Client: How does a small helical binder grip a surface where exposed hydrophobic side chains lie among acids and arginines? The target is a polymerase beta nucleotidyltransferase domain-containing protein from Pseudomonadota.

Target sequence: MQSDKLTEMVKICQILAEFPRILFAVLVGSRADGRAKEQSDWDIAVQWRYGEEPLDRIAEHESLRNRLAHELGVIDSKIDLIDLSSVRLAMKALVAEEGRLLVANDELAWSKFLTRTWRELEDFYWERTHAA

Starting binder: PSEIERVVLAIARLILALEDADGRRISEEEKIRRAVRIILDYRNEHWGALAEEASRRLGRPAEELSEEELLRVLREIIREALREAEEERRRRQ

This is the structural model for those sequences.
């Protein structure tokens, strides 16, 4: 990455726009909460279009990771790309509570993700308070 | 081939396709690392199939196998898949 005039965030959003099957993408981790250093990983959560065959989704997900690493000039392990179709509640909660939305090609999908995650969290905490 | 072998072969083919697109060669060990990462990222979908195949290869019940044993078998499957995928790529050249 040699251009002083193009921010890394602008590059990421431009790359995400090349993948029309992304419903929404969210920045998380240290770069979302202001603790990032130059060597910090890029933690990006992605919701792919529903109904894709699993191997096709994996291929598209890995293609995006490869594209990001190449354009940001970092090694592959610096891109922590999270497929929201394959995560558990803890990661969904992190995305919903602390994430910074980068793109929402389907704003209804983003809104439903937040509502559903909130309800799952409420159910989880209800069980903990009543199980004791 | 078992389901996990089919899945891993597809992943091996993907890794080689991305290597070709990048124009930079990566080591066999890095390819194995990436394949393991992909399976682990999608553990919920594939771990059962891996456990079944590992049980068959090791001759032991799946519930007795440790994570270390499963990962060792997974790396073995990945090496087999990479050899096959690299041979396919070479024949196309």

Consultant: It has to cover the greasy parts while leaving charges with partners or water. All structures and binding effects here are computed, not measured.

Client: Would the binder swap P1M make binding worse or better?

Consultant: Better, the prediction says, so this becomes the parent sequence, against which the next step is compared. Neither proline nor methionine at this terminal loop position steadily touches the target, so contacts don't explain the gain.

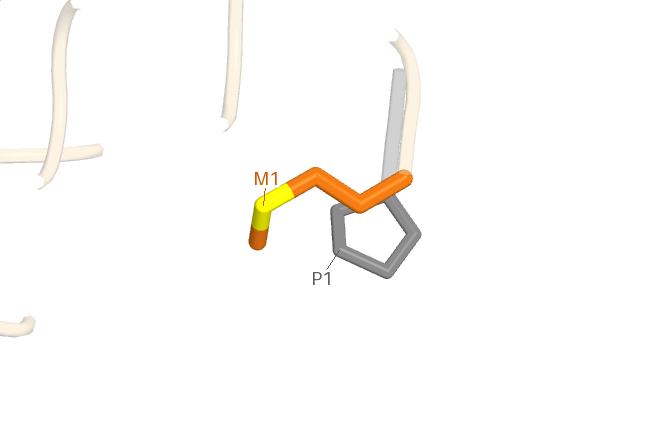
P1M, with no target residue near enough to draw; close-ups show old side chains gray, new ones orange and target residues blue. Each close-up shows one of several predicted models, with close polar atoms joined by dashes; some don't hold up in repeat predictions, and the text doesn't count them.

Client: If D22S+I38T were made, would binding suffer?

Consultant: Yes, predicted binding drops sharply, with no reliable pose. In the parent sequence, D22 on helix 1 grazes target N66 and H70, while I38 on helix 2 rests against target E62. Both side chains shrink, and this step cannot separate their effects.

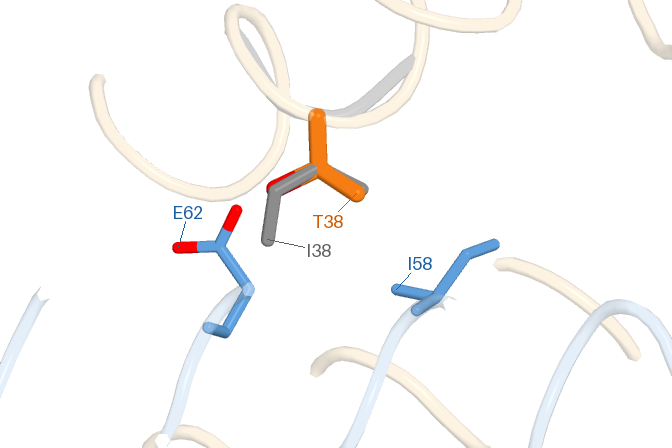
I38T overlaid on the earlier pose, with target I58 and E62.

Client: Is D41Y a gain, a loss or neutral?

Consultant: A predicted loss. D41 on helix 2 forms a salt bridge with target R65, despite lying near the like-charged E62. Tyrosine instead hydrogen-bonds to the target's D83 backbone. Binder L18 gains target N66, but binder L14 leaves target I58 and binder R33 loses its bridge to target D76. The new bond apparently cannot repay those losses.

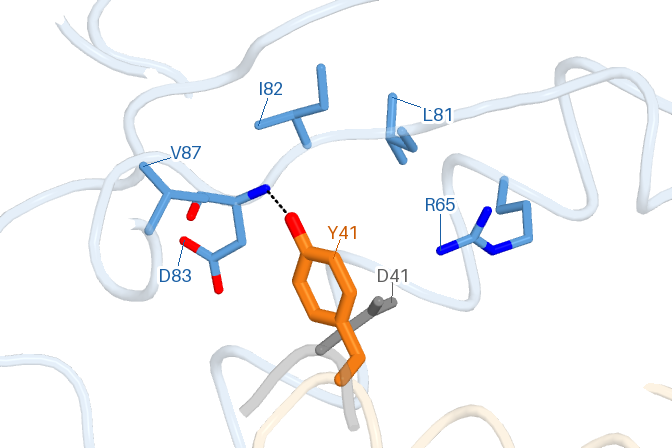
D41Y with target R65, L81, I82, D83 and V87.

Client: Would I38M bind worse or better?

Consultant: Far worse, by prediction, and its placement is uncertain. Methionine stays hydrophobic but is longer and more flexible, so the packing against target E62 may depend on isoleucine's branched shape.

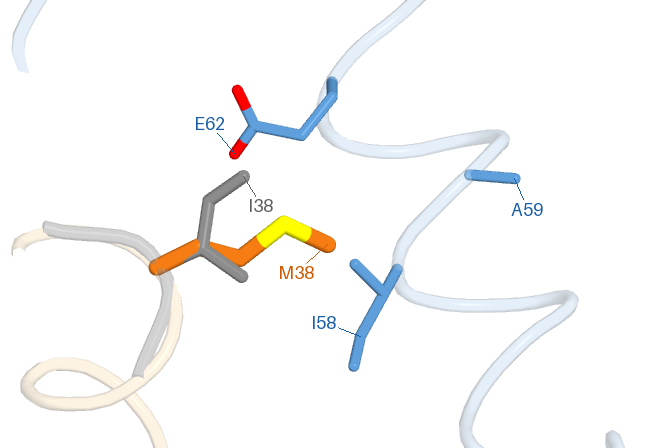
I38M overlaid on the earlier pose, with target I58, A59 and E62.

Client: Would binding suffer with R37M?

Consultant: Yes, heavily in the model, which finds no dependable arrangement. R37 on helix 2 bridges target E62 and D76 and lies against the like-charged R65. Methionine keeps some of the length but has no charge for either acid.

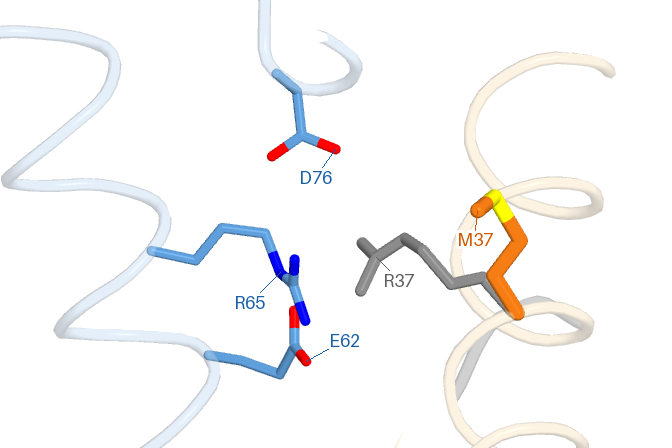
R37M overlaid on the earlier pose, with target E62, R65 and D76.

Client: How would you label L18V?

Consultant: A large predicted loss, without a trustworthy pose. L18 on helix 1 sits against target E62 and S63. Valine is shorter and less comfortable in a helix, and either could matter.

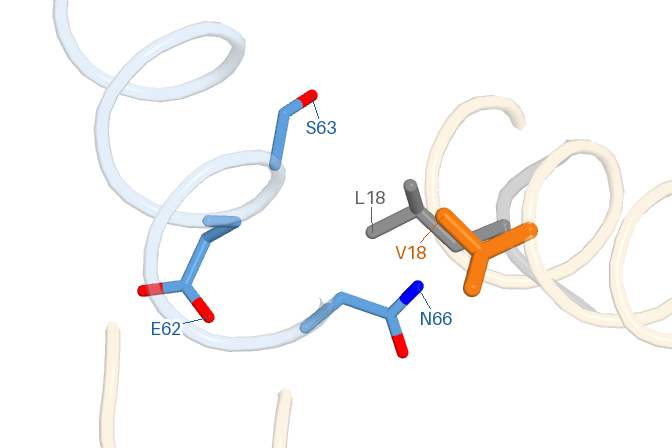
L18V overlaid on the earlier pose, with target E62, S63 and N66.

Client: Would D22A hurt or help?

Consultant: It is predicted to hurt badly, leaving the docking unresolved. Aspartate only brushes target N66 and H70, so those contacts hardly explain so large a drop. A polar group with some reach may matter here.

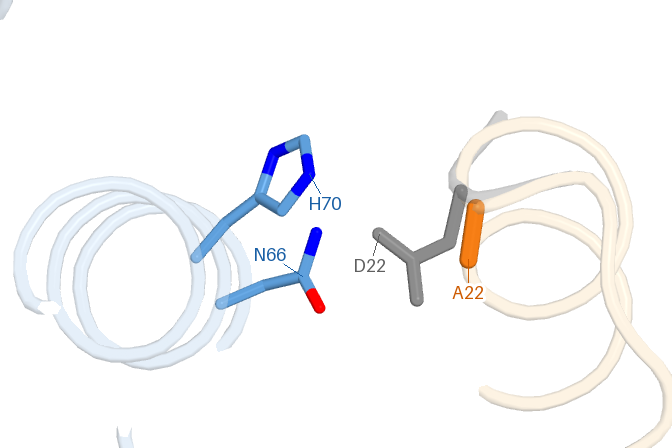
D22A overlaid on the earlier pose, with target N66 and H70.

Client: If Y42I were made, would binding suffer?

Consultant: Yes, the computed loss is severe and the pose doubtful. Y42 on helix 2 packs against target I58, D83 and S86 and hydrogen-bonds to D83. Isoleucine has neither the broad ring nor the hydroxyl.

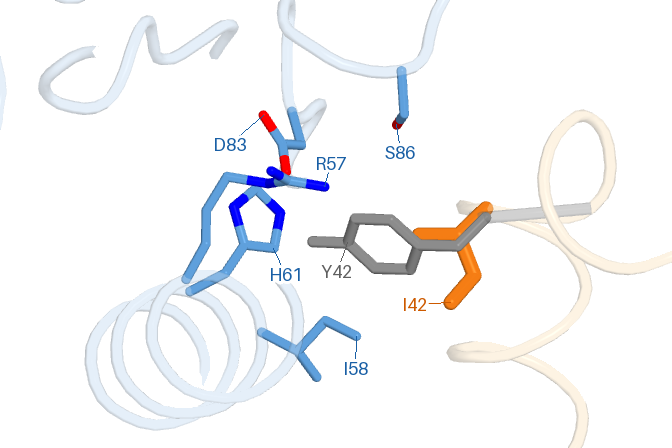
Y42I with target R57, I58, H61, D83 and S86.

Client: Gain, loss or neutral for I38Y?

Consultant: A large predicted loss, with no settled pose. A ring may crowd the space isoleucine fills beside target E62. Together with the methionine result, this suggests a closely fitted pocket.

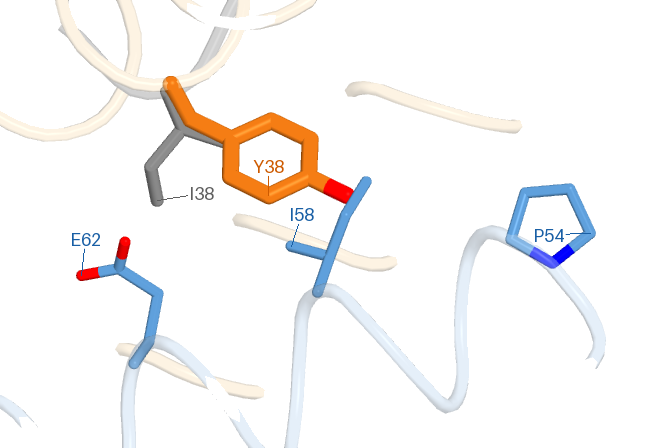
I38Y overlaid on the earlier pose, with target P54, I58 and E62.

Client: Would Y42L make binding worse or better?

Consultant: Much worse in the model, which cannot place it reliably. Leucine suits helices but, like isoleucine, cannot hydrogen-bond to target D83. Aliphatic bulk seems a poor substitute for tyrosine.

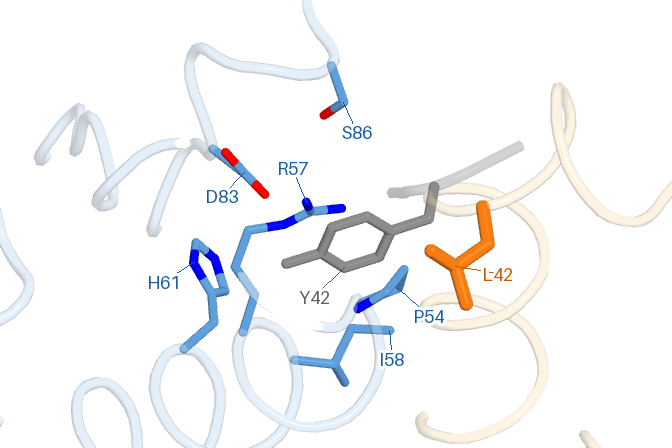
Y42L with target P54, R57, I58, H61, D83 and S86.

Client: Would binding suffer with L14Y+Y42E?

Consultant: Yes, it is expected to fall steeply, and no convincing pose emerges. L14 on helix 1 nestles against target I58, A59 and E62, where tyrosine might be too bulky. Glutamate at 42 could repel target D83. Neither swap can be blamed separately.

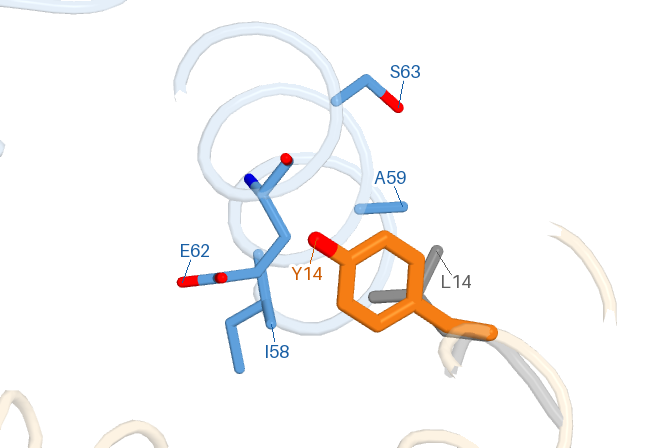
L14Y overlaid on the earlier pose, with target I58, A59, E62 and S63.

Client: What label does A10I get?

Consultant: A large computed loss, with the geometry left uncertain. A10 on helix 1 touches target L55. Isoleucine matches that neighbor chemically, but there may be room only for something small.

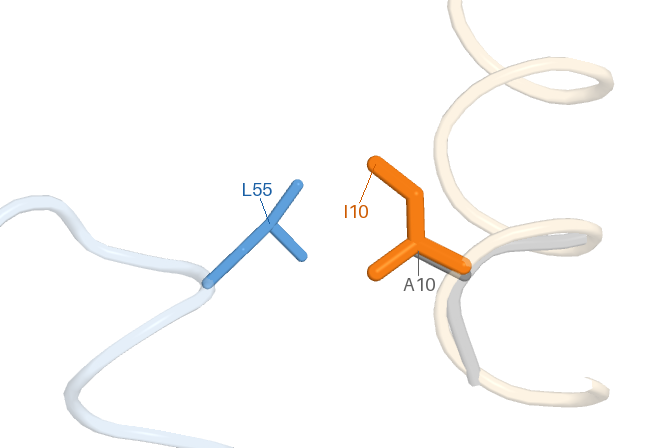
A10I with target L55.

Client: Would D22N bind worse or better?

Consultant: Far better, by prediction, and it becomes the parent sequence. The glancing contact turns into a hydrogen bond with target N66, and binder L18 now packs against N66 too. Asparagine keeps aspartate's reach, which alanine and serine lack, while shedding the charge and adding a hydrogen-bond donor. That plausibly suits an amide partner.

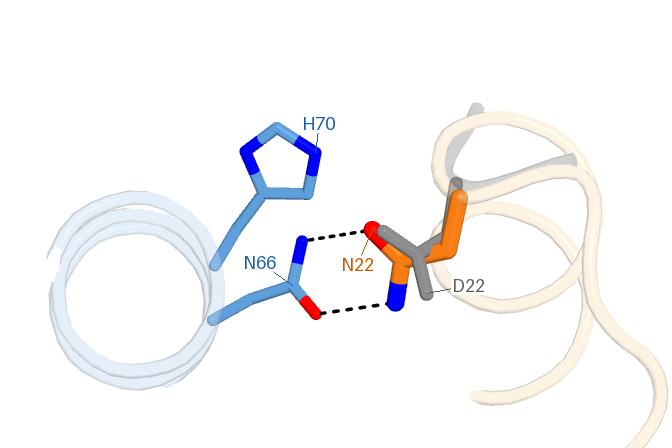
D22N with target N66 and H70.

Client: If L18F were made, would binding suffer?

Consultant: Yes, predicted binding weakens. The ring keeps leucine's contacts with target E62 and N66 and adds S63, but binder L14 loses target I58. The extra bulk may disturb how helix 1 sits.

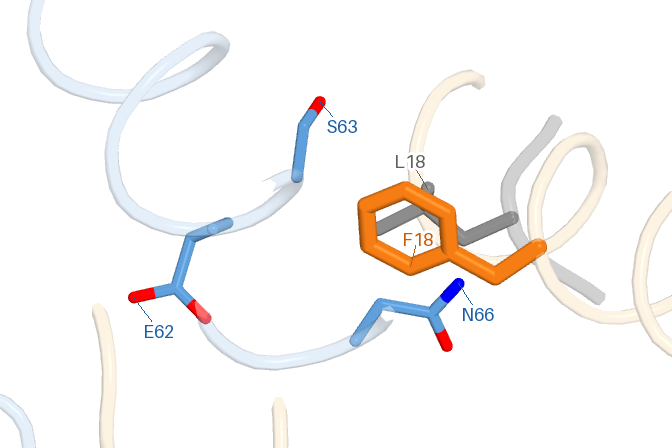
L18F with target E62, S63 and N66.

Client: Is E45R a gain, a loss or neutral?

Consultant: A modelled loss. E45 on helix 2 forms a salt bridge with target R57, whereas arginine packs against target P54. Breaking the pair and bringing a positive charge near R57 probably outweighs that packing.

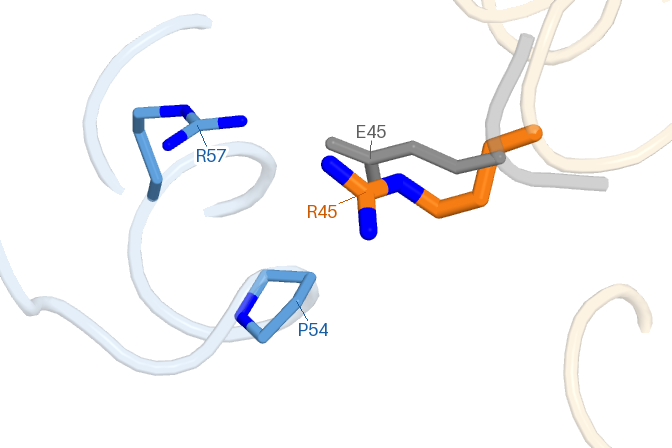
E45R with target P54 and R57.

Client: Would E45M+H46F make binding worse or better?

Consultant: Better in the prediction, so both enter the parent sequence. M45 trades the bridge to target R57 for packing on P54, without arginine's charge. Next along helix 2, F46 rests on target I58, which histidine only skimmed. Binder L18 gains target S63, while binder L14 loses target I58 and binder D41 loses a backbone hydrogen bond with target S86. Covering hydrophobic surface may explain the gain, but neither swap is tested alone.

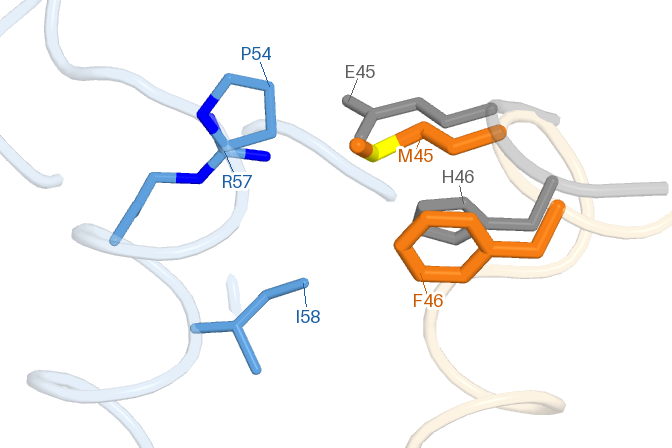
E45M+H46F with target P54, R57 and I58.

Client: Would binding suffer with V7I?

Consultant: No, it is predicted to hold about steady, and the parent sequence keeps valine. Both side chains at this helix 1 position scarcely reach target L55, so the added carbon seems to offer little.

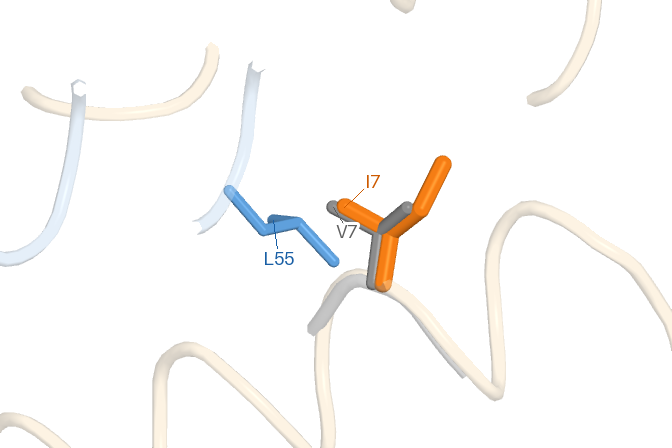
V7I with target L55.

Client: How would you label R37L?

Consultant: A large predicted loss. Leucine makes no lasting target contact, giving up the bridges to E62 and D76 and the packing on R65. Binder E30 also moves away from target D76, but easing that repulsion is evidently not enough. As with methionine, the missing positive charge is the likely cause.

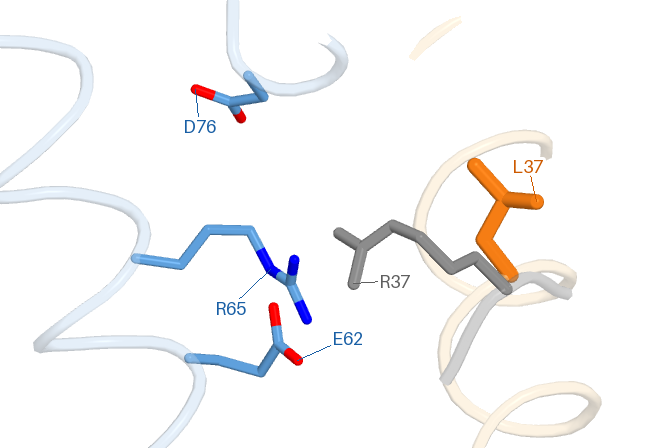
R37L with target E62, R65 and D76.

Client: Would L18R bind worse or better?

Consultant: Far worse, the model predicts. Arginine keeps target N66 and forms a salt bridge with D76, but abandons E62 and S63. Binder E30, R34 and R37 all lose their contacts with D76. The new bridge seems to displace existing interactions while sacrificing leucine's packing.

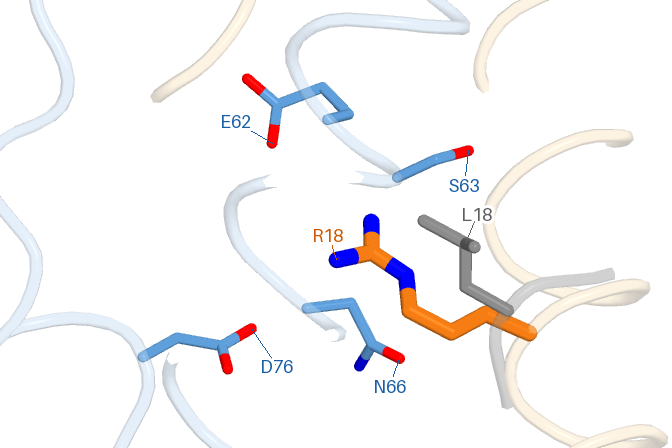
L18R with target E62, S63, N66 and D76.

Client: Which design comes out best overall?

Consultant: The one carrying P1M+D22N+E45M+H46F, with a confidently modelled interface and far better predicted binding than the start.

Final binder: MSEIERVVLAIARLILALEDANGRRISEEEKIRRAVRIILDYRNMFWGALAEEASRRLGRPAEELSEEELLRVLREIIREALREAEEERRRRQ

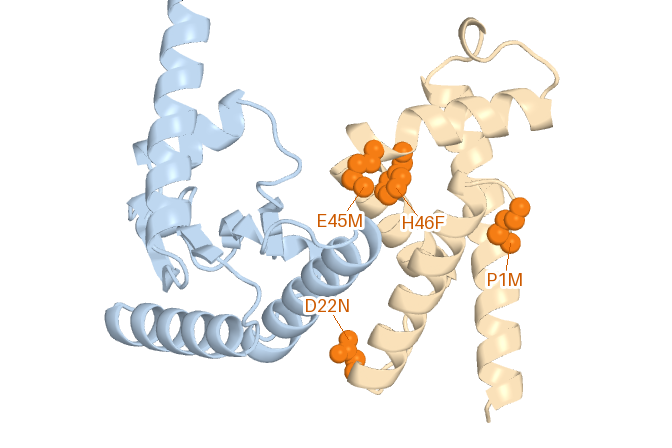
The final complex, target pale blue and binder pale orange, with side chains that differ from the start as orange spheres.

Client: What does this target want from a binder?

Consultant: The predictions favor closely fitted hydrophobic side chains along the target helix: binder L14, L18 and I38 around target E62, and a small residue at 10. They also favor binder M45 and F46, as a pair, over target P54 and I58.

For polar partners, they favor an amide at binder 22 facing target N66, arginine at 37 bridging target E62 and D76, and aspartate at 41 facing target R65. Tyrosine at 42 supplies both packing and a hydrogen bond to target D83. Binder R34 also pairs with target D76, though no step tests it.

They disfavor reshaping 18 or 38, enlarging 10, trimming 22 to alanine, removing the charge at 37 or the ring at 42, and putting arginine near target R57. A new contact is worth judging by what it displaces.